User: A phenylalanine on a strand, beside the helices that form most of the site, marks this patch of an addiction module antitoxin from Cyanophyceae. How does a nanobody fit against it?

The target, possibly one domain of the protein: MVEIRFTEPFRKRIKKLAKRYRSIQKDIAPIIKQLQEGILIGEQITDIKATVFKVRAKNSDIPSGKSGGYRLIYQVISPTLILLLVIYAKSDQITISSTEIKRLIQETFNQ

The starting nanobody: QVQLVESGGGLVQPGRSLRLSCAASGYDLSIFQSAWYRQAPGKQRELVASISSTGRTNYADSVKGRFTISRDNGKNTVYLQMNSLKPEDTAVYYCNVELFDYWGQGTQVTVSS

A model of the two together, with the target as the first chain:
Amino acid sequence: MVEIRFTEPFRKRIKKLAKRYRSIQKDIAPIIKQLQEGILIGEQITDIKATVFKVRAKNSDIPSGKSGGYRLIYQVISPTLILLLVIYAKSDQITISSTEIKRLIQETFNQ
Amino acid sequence: QVQLVESGGGLVQPGRSLRLSCAASGYDLSIFQSAWYRQAPGKQRELVASISSTGRTNYADSVKGRFTISRDNGKNTVYLQMNSLKPEDTAVYYCNVELFDYWGQGTQVTVSS
């Protein structure tokens, strides 16, 4: 079983999203459970030296038929440890740059 | 919708033990980190103990060696075993799921002669 940890940027963002989207816990839970089982879901971001993935999660609090949902960025630290680096809603932010992801990785490493 | 219900508090003498329970509904306690906090009158709420999804625990220095956090995934319940209770442990105890702002209503623990 893989330990899942959440960085401070991730914690701040998800607390903010949870105030707007009451079902976020249910929407994120399947993603976290698959990661705990060692299933590396999503697409790898290959222009970053670290092992980093981007995964989509539905947002059940927005109208059916609208594109969007959440994006989660996670880093594989070891076979038994995954860090959730950031979450954002597509309605708030279209994407996140490789430069920003690299910065978040560096900040987490210094913690 | 998520509910967290604490129980097991009471009035006990110093040196005695209590076991607190936090039963969750609408939420799977095995997926996210759970924690116990306490708040004494006139003080800020402080972390007492936490348990990760893999069972890794952490404790406040003031309770190390006396308190034990545990989880029963089959009952979707997290526990706090409190041994060797002291008057300074008197507080309302809350369970919380980190990451999301879900809190129970709390259970009173009073330790006095």

Expert: All structures and outcomes here are computed, with no assay behind them. Numbering is sequential along each chain, not an antibody scheme. The binder's CDR1 and CDR3 meet that phenylalanine, target Phe6, and the neighbouring helices, while CDR2 reaches target Met1, Glu3 and Gln36. Each trial makes substitutions in the reference, the best design so far.

User: Binder Ile31 touches target Ile32 and bonds through its backbone to Gln36, while binder Thr54 rests on target Met1 and Glu3. What does I31F/T54Y do?

Expert: It is predicted to diminish binding, and no reliable pose emerges. One or both rings may be too bulky here.

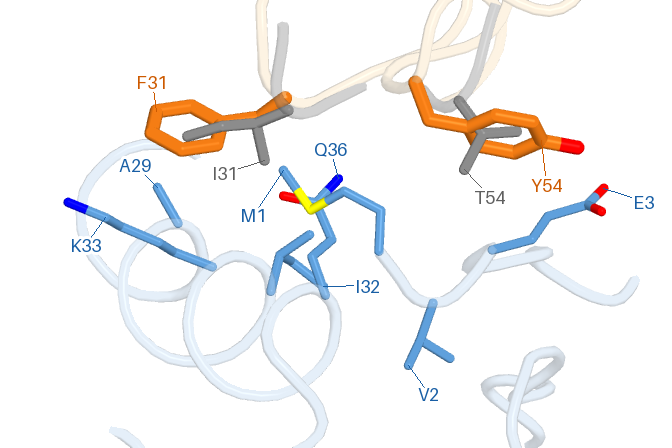
I31F/T54Y near target Met1, Glu3, Ile32 and Gln36, with old side chains gray, new ones orange and target residues blue. Dashes in these pictures mark polar contacts in a single prediction; the text counts only contacts that most of the models share.

User: In CDR3, Phe100 covers target Ile14, Ile24 and Gln25, and Tyr102 also leans on Gln25. What about F100Q/Y102V?

Expert: That is a predicted loss. Gln100 only grazes target Gln25, and Val102 makes no lasting contact. A polar amide is probably poor cover for the isoleucines.

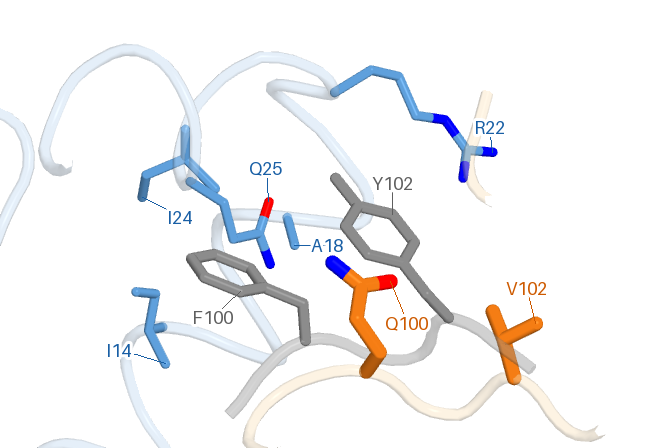
F100Q/Y102V beside target Ile14, Ile24 and Gln25.

User: Next is D28L/S30Y/R56L/L99Q. Binder Asp28 and Ser30 brush target Gln25 and Gln36, respectively. Binder Arg56 pairs with target Glu3, near the like-charged Arg5, and binder Leu99 nestles against target Phe6, Phe10, Arg11 and Ile14.

Expert: A large predicted loss follows, with no dependable placement. Putting an amide in that mostly hydrophobic pocket and removing a salt bridge are both plausible causes.

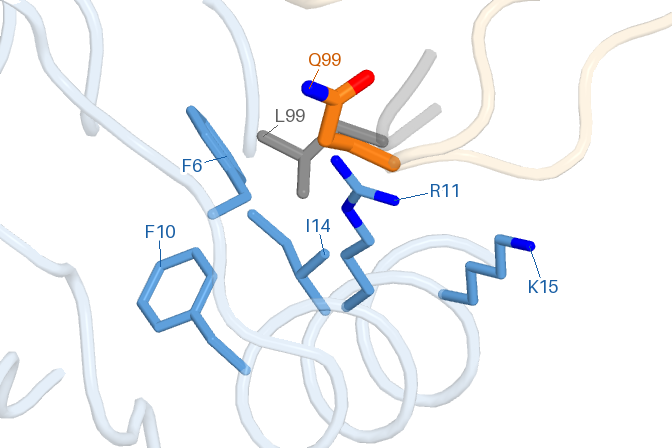
L99Q among target Phe6, Phe10, Arg11 and Ile14.

User: And Y27N/E98Q? Binder Tyr27 lies on target Gln25, and binder Glu98 forms a salt bridge with target Arg11.

Expert: The pair is predicted to diminish binding. Asn27 hardly reaches target Gln25, Gln98 disengages, and CDR1 loses contacts with target Ile32 and Gln36. The missing charge may have helped anchor the loops.

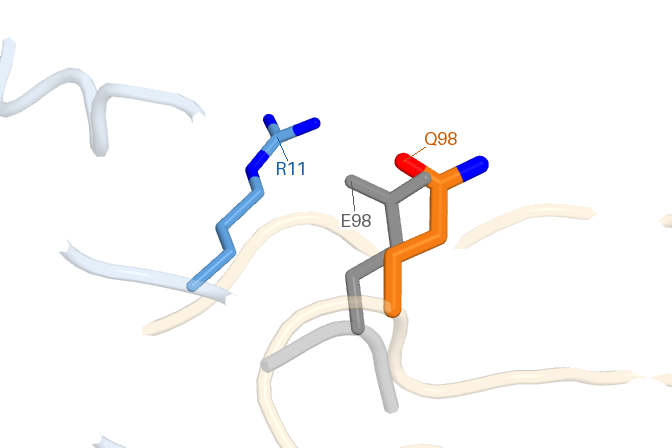
E98Q next to target Arg11.

User: Binder Phe32 touches target Phe6 and Ile32, and binder Leu99 occupies the pocket by target Ile14. How does F32W/L99P fare?

Expert: It brings a predicted gain and becomes the reference. Trp32 keeps those contacts, adds target Gln25, Ile28 and Ala29, and hydrogen-bonds to Gln25. Pro99 still meets target Phe6, Arg11 and Ile14. Broader coverage or a stiffer CDR3 could be responsible.

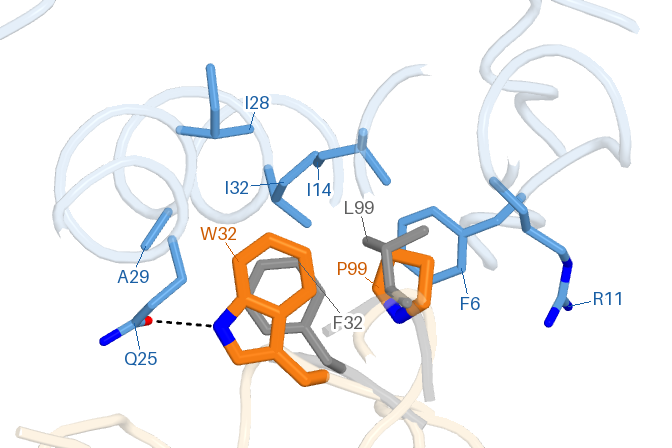
F32W/L99P against target Phe6, Arg11, Ile14, Gln25 and Ile32.

User: In CDR2, Ser53 hydrogen-bonds to target Gln36, while Thr54 touches target Met1 and bonds to Glu3. What happens with S53R/T54S?

Expert: The predicted loss is large. Arg53 merely skims target Ile32 and Gln36, Ser54 loses its hold, and binder Ile31's backbone bond disappears. Arginine may crowd this edge, while serine lacks threonine's methyl for packing.

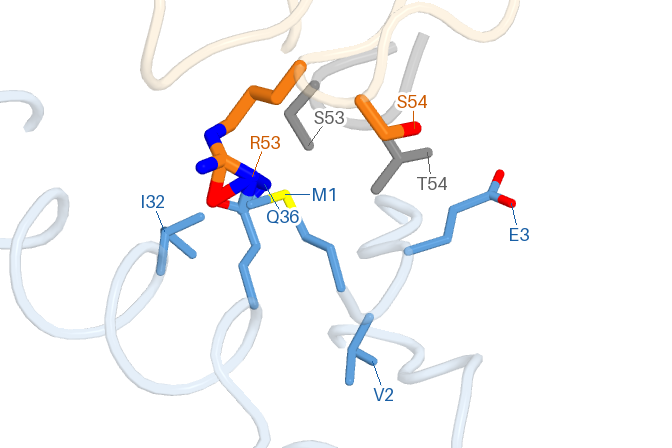
S53R/T54S near target Met1, Glu3, Ile32 and Gln36.

User: What of S30A/W32R? Binder Ser30 grazes target Gln36, and binder Trp32 spans target Phe6 and the helix from Gln25 to Ile32.

Expert: This is predicted to diminish binding sharply, leaving the pose uncertain. The likelier cause is a charged side chain replacing a ring on a largely nonpolar surface.

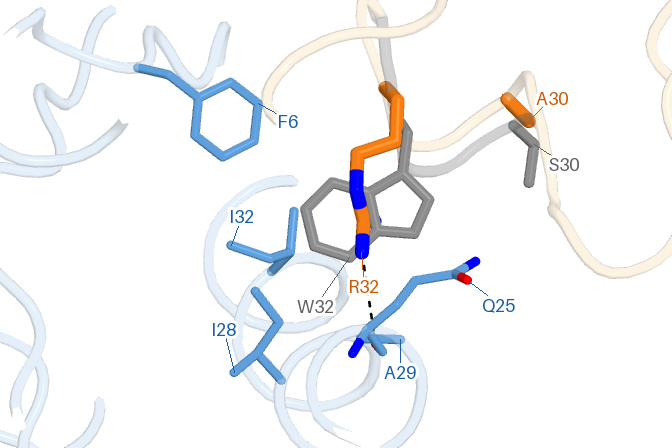
S30A/W32R with target Phe6, Gln25, Ile28 and Ile32.

User: Binder Tyr27 rests on target Gln25, and binder Phe100 now contacts target Ile14, Ala18 and Gln25. What comes of Y27D/F100Y?

Expert: A large predicted loss. Both new residues still touch target Gln25, and Tyr100 keeps Ile14, but the Ala18 contact and binder Trp32's hydrogen bond go. The added hydroxyl or charge may be costly to bury.

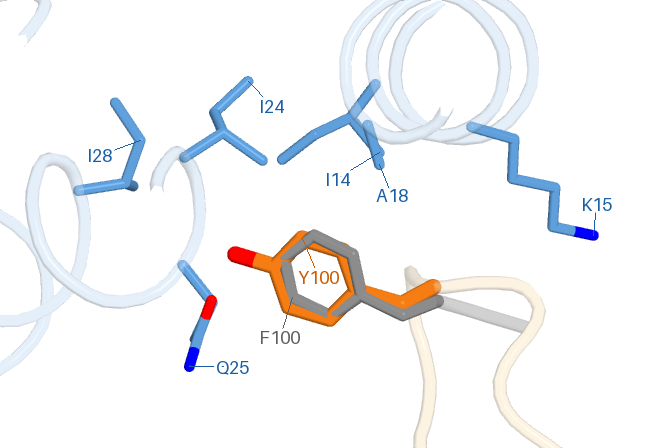
F100Y beside target Ile14, Ala18 and Gln25.

User: W32Y/E98D changes the binder's ring on target Phe6 and the Gln25 helix, and its acid paired with target Arg11. What is the result?

Expert: It is predicted to boost binding and is carried forward. Tyr32 gives up target Ile32 but keeps Phe6, Gln25, Ile28 and Ala29, bonding to the Gln25 backbone. Asp98 retains the salt bridge, and binder Val2 replaces Tyr27 against target Gln25. The smaller side chains may seat the loops more snugly.

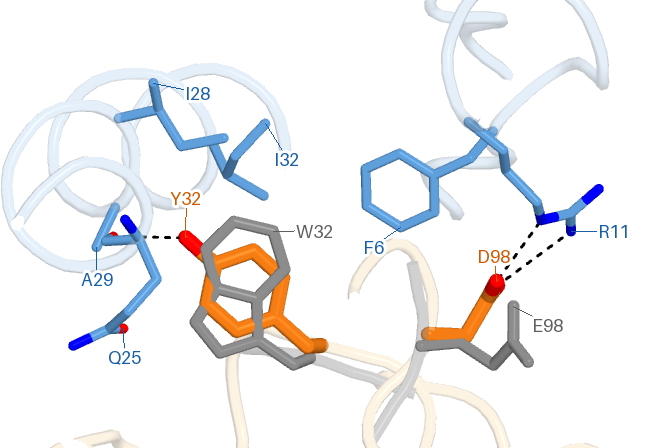
W32Y/E98D with target Phe6, Arg11, Gln25 and Ala29.

User: Binder Ser52 lightly touches target Glu3, and binder Tyr102 lies against target Gln25. And with S52D/Y102F?

Expert: Predicted binding diminishes greatly. Phe102 keeps its contact, but Asp52 puts a negative charge beside target Glu3. Binder Thr54's bond to Glu3 goes, as does binder Asp101's salt bridge with target Lys15. Repulsion is the likely explanation.

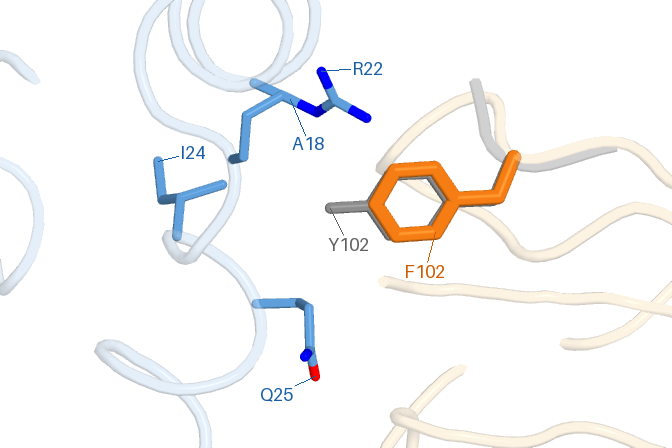
Y102F near target Arg22, Ile24 and Gln25.

User: Consider Y32D/S52F/F100L/D101H. Binder Tyr32 covers target Phe6 and the Gln25 helix, binder Ser52 brushes target Glu3, binder Phe100 meets target Ile14, Ile24 and Gln25, and binder Asp101 pairs with target Lys15.

Expert: Together they give a predicted loss. Asp32 scarcely reaches the target, and Phe52 makes no stable contact. Leu100 touches target Ile14, Lys15, Ala18 and Gln25, and His101 hydrogen-bonds to Lys15. These contacts probably cannot replace the lost rings and charge pair.

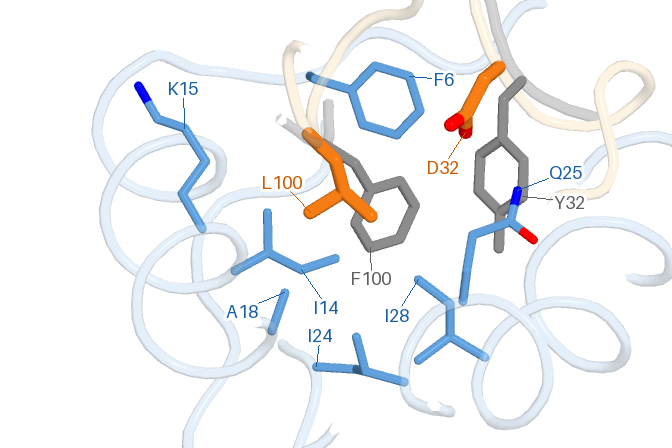
Y32D/F100L facing target Phe6, Ile14, Ala18 and Gln25.

User: Binder Tyr27 now only skims target Gln25, while binder Pro99 sits against target Phe6, Arg11 and Ile14. How about Y27L/P99R?

Expert: The result is a large predicted loss, without a trustworthy pose. Arginine would plausibly crowd the pocket and repel target Arg11.

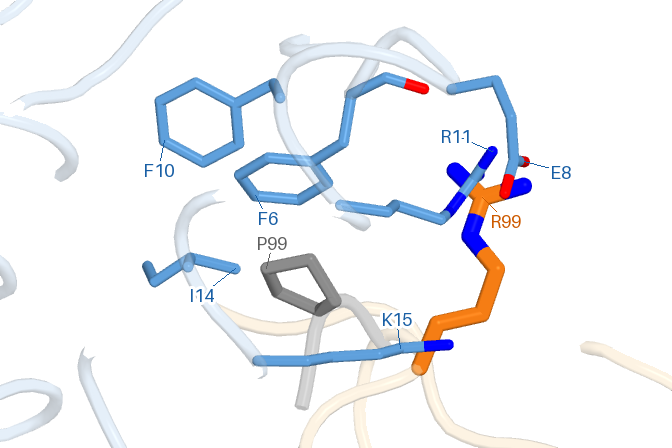
P99R laid onto the earlier design's pose, near target Phe6, Arg11 and Ile14.

User: D98H/P99E replaces the binder's salt bridge partner for target Arg11 and the same pocket proline. What follows?

Expert: It is predicted to diminish binding substantially. His98 touches target Arg11 and makes a backbone hydrogen bond, but the salt bridge is gone. Glu99 contacts only target Phe6. Moving the acid along apparently sacrifices both charge pairing and nonpolar packing.

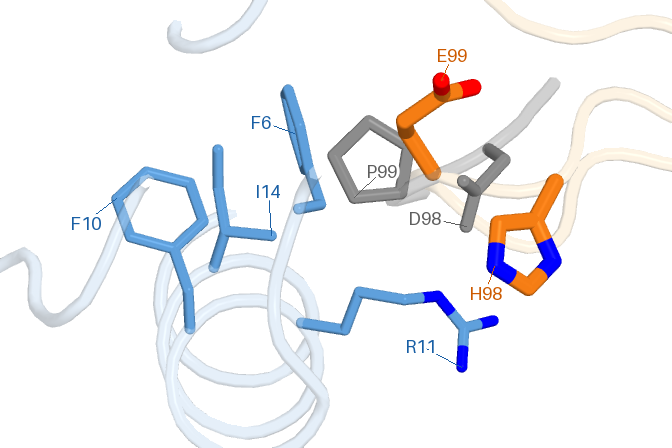
D98H/P99E around target Phe6, Arg11 and Ile14.

User: What about Y32N/F100L, exchanging the binder's rings on target Phe6 and Gln25, and on target Ile14, Ile24 and Gln25?

Expert: It is a predicted loss. Asn32 makes only glancing contacts, and Leu100 keeps target Ile14 and Gln25 but not Ile24. Binder Asp28 gains a salt bridge with target Lys33, which seems insufficient to offset the reduced coverage.

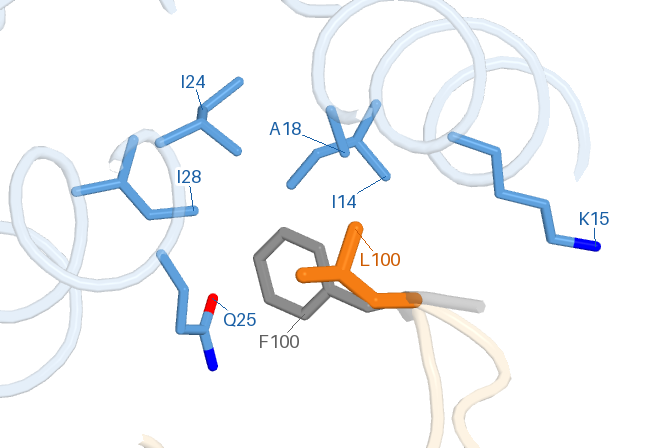
F100L beside target Ile14, Ile24 and Gln25.

User: Binder Tyr32 and Tyr102 both touch target Gln25, with Tyr32 also reaching Phe6, Ile28 and Ala29. What does Y32L/Y102N do?

Expert: Binding is predicted to diminish. Leu32 retains only target Phe6, and Asn102 comes away. Hydrophobicity alone may not suffice at binder position 32, where a ring can reach both strand and helix.

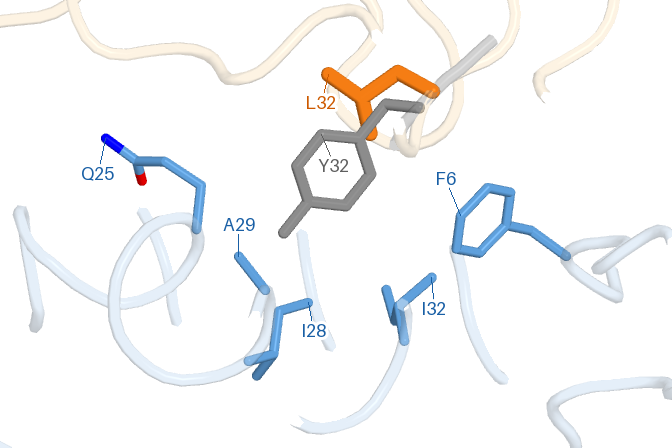
Y32L with target Phe6, Gln25, Ile28 and Ala29.

User: Binder Ser30 now bonds through its backbone to target Gln36, and binder Pro99 contacts target Phe6, Arg11 and Ile14. And S30D/P99I?

Expert: The predictions show a large loss. Both new residues keep those contacts, so the local picture does not explain it. Elsewhere, bonds to target Glu3 and Lys15 vanish, along with binder Ile31's bond to Gln36, perhaps because the loops shift.

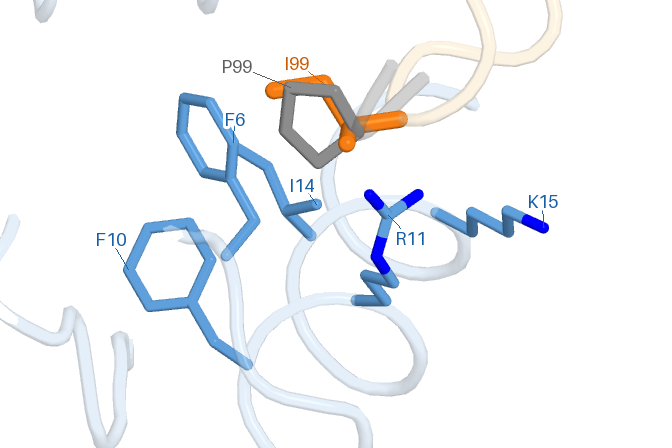
P99I among target Phe6, Phe10, Arg11 and Ile14.

User: Binder Asp28, Leu29 and Gln33 make no consistent target contact, and binder Ser53 hydrogen-bonds to target Gln36. How does D28T/L29V/Q33T/S53G fare?

Expert: It yields a predicted gain and becomes the reference. Thr28 and Val29 stay off the target, Thr33 brushes target Phe6, and Gly53 grazes target Gln36 without the hydrogen bond. The contacts do not explain the gain, though loop shape might.

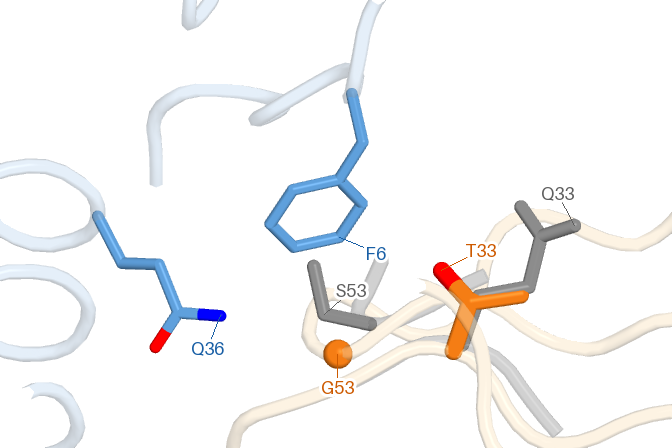
Q33T/S53G near target Phe6 and Gln36.

User: Take Y32N/G53L/F100K/D101G. Binder Tyr32 touches target Phe6 and bonds to the backbone of Gln25 and Ala29, and binder Gly53 skims target Gln36. Binder Phe100 covers target Ile14, Ile24 and Gln25, and binder Asp101 touches target Lys15.

Expert: The set is predicted to diminish binding severely, and no convincing pose remains. Replacing both rings with polar side chains probably removes too much packing.

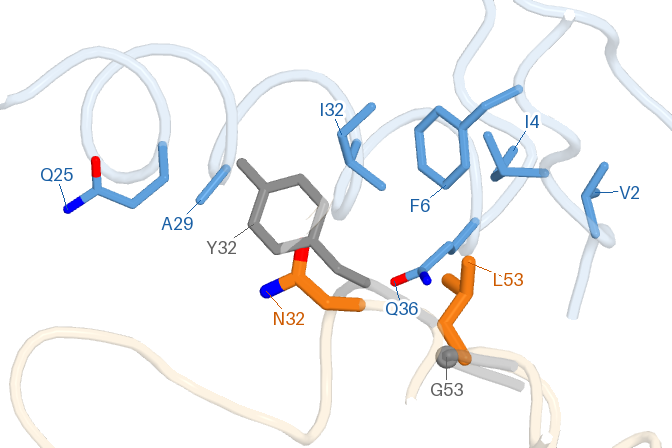
Y32N/G53L laid onto the earlier design's pose, near target Phe6, Gln25, Ala29 and Gln36.

User: Which design is best overall?

Expert: The one carrying D28T/L29V/F32Y/Q33T/S53G/E98D/L99P, a large predicted gain over the start, with a confidently modelled interface.

Its sequence: QVQLVESGGGLVQPGRSLRLSCAASGYTVSIYTSAWYRQAPGKQRELVASISGTGRTNYADSVKGRFTISRDNGKNTVYLQMNSLKPEDTAVYYCNVDPFDYWGQGTQVTVSS

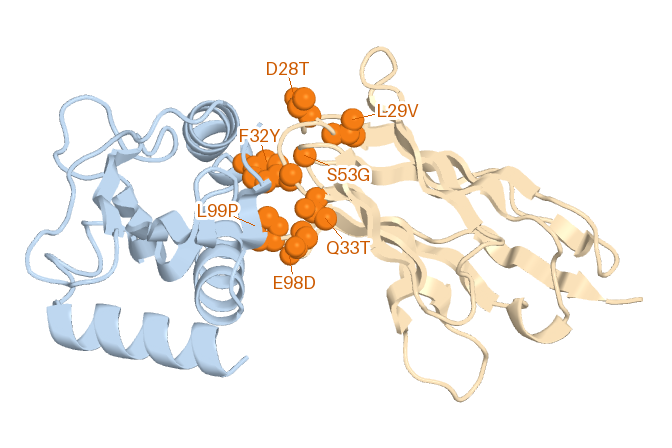
The final complex, with the target pale blue, the binder pale orange and side chains that differ from the start as orange spheres.

User: What does this target want from a binder?

Expert: The substitutions came in groups, so individual roles are inferred. The predictions favor an aromatic ring at binder position 32, with tyrosine bridging target Phe6 and the backbone of Gln25 and Ala29. In CDR3 they favor an acid at 98 for target Arg11, proline at 99 against target Phe6, Phe10 and Ile14, and phenylalanine at 100 over target Ile14 and Ile24.

Around that core, binder Ile31 holds the helix near target Ile32 and Gln36, binder Asp101 meets target Lys15, and binder Tyr102 meets target Gln25. Small residues suit binder positions 52 to 54, with Ser52 and Thr54 bonding to target Glu3.

The predictions disfavor nonaromatic residues at binder positions 32 and 100, charged or polar ones at 99, loss of the acid at 98, bulk at 52 to 54, and an acid beside target Glu3.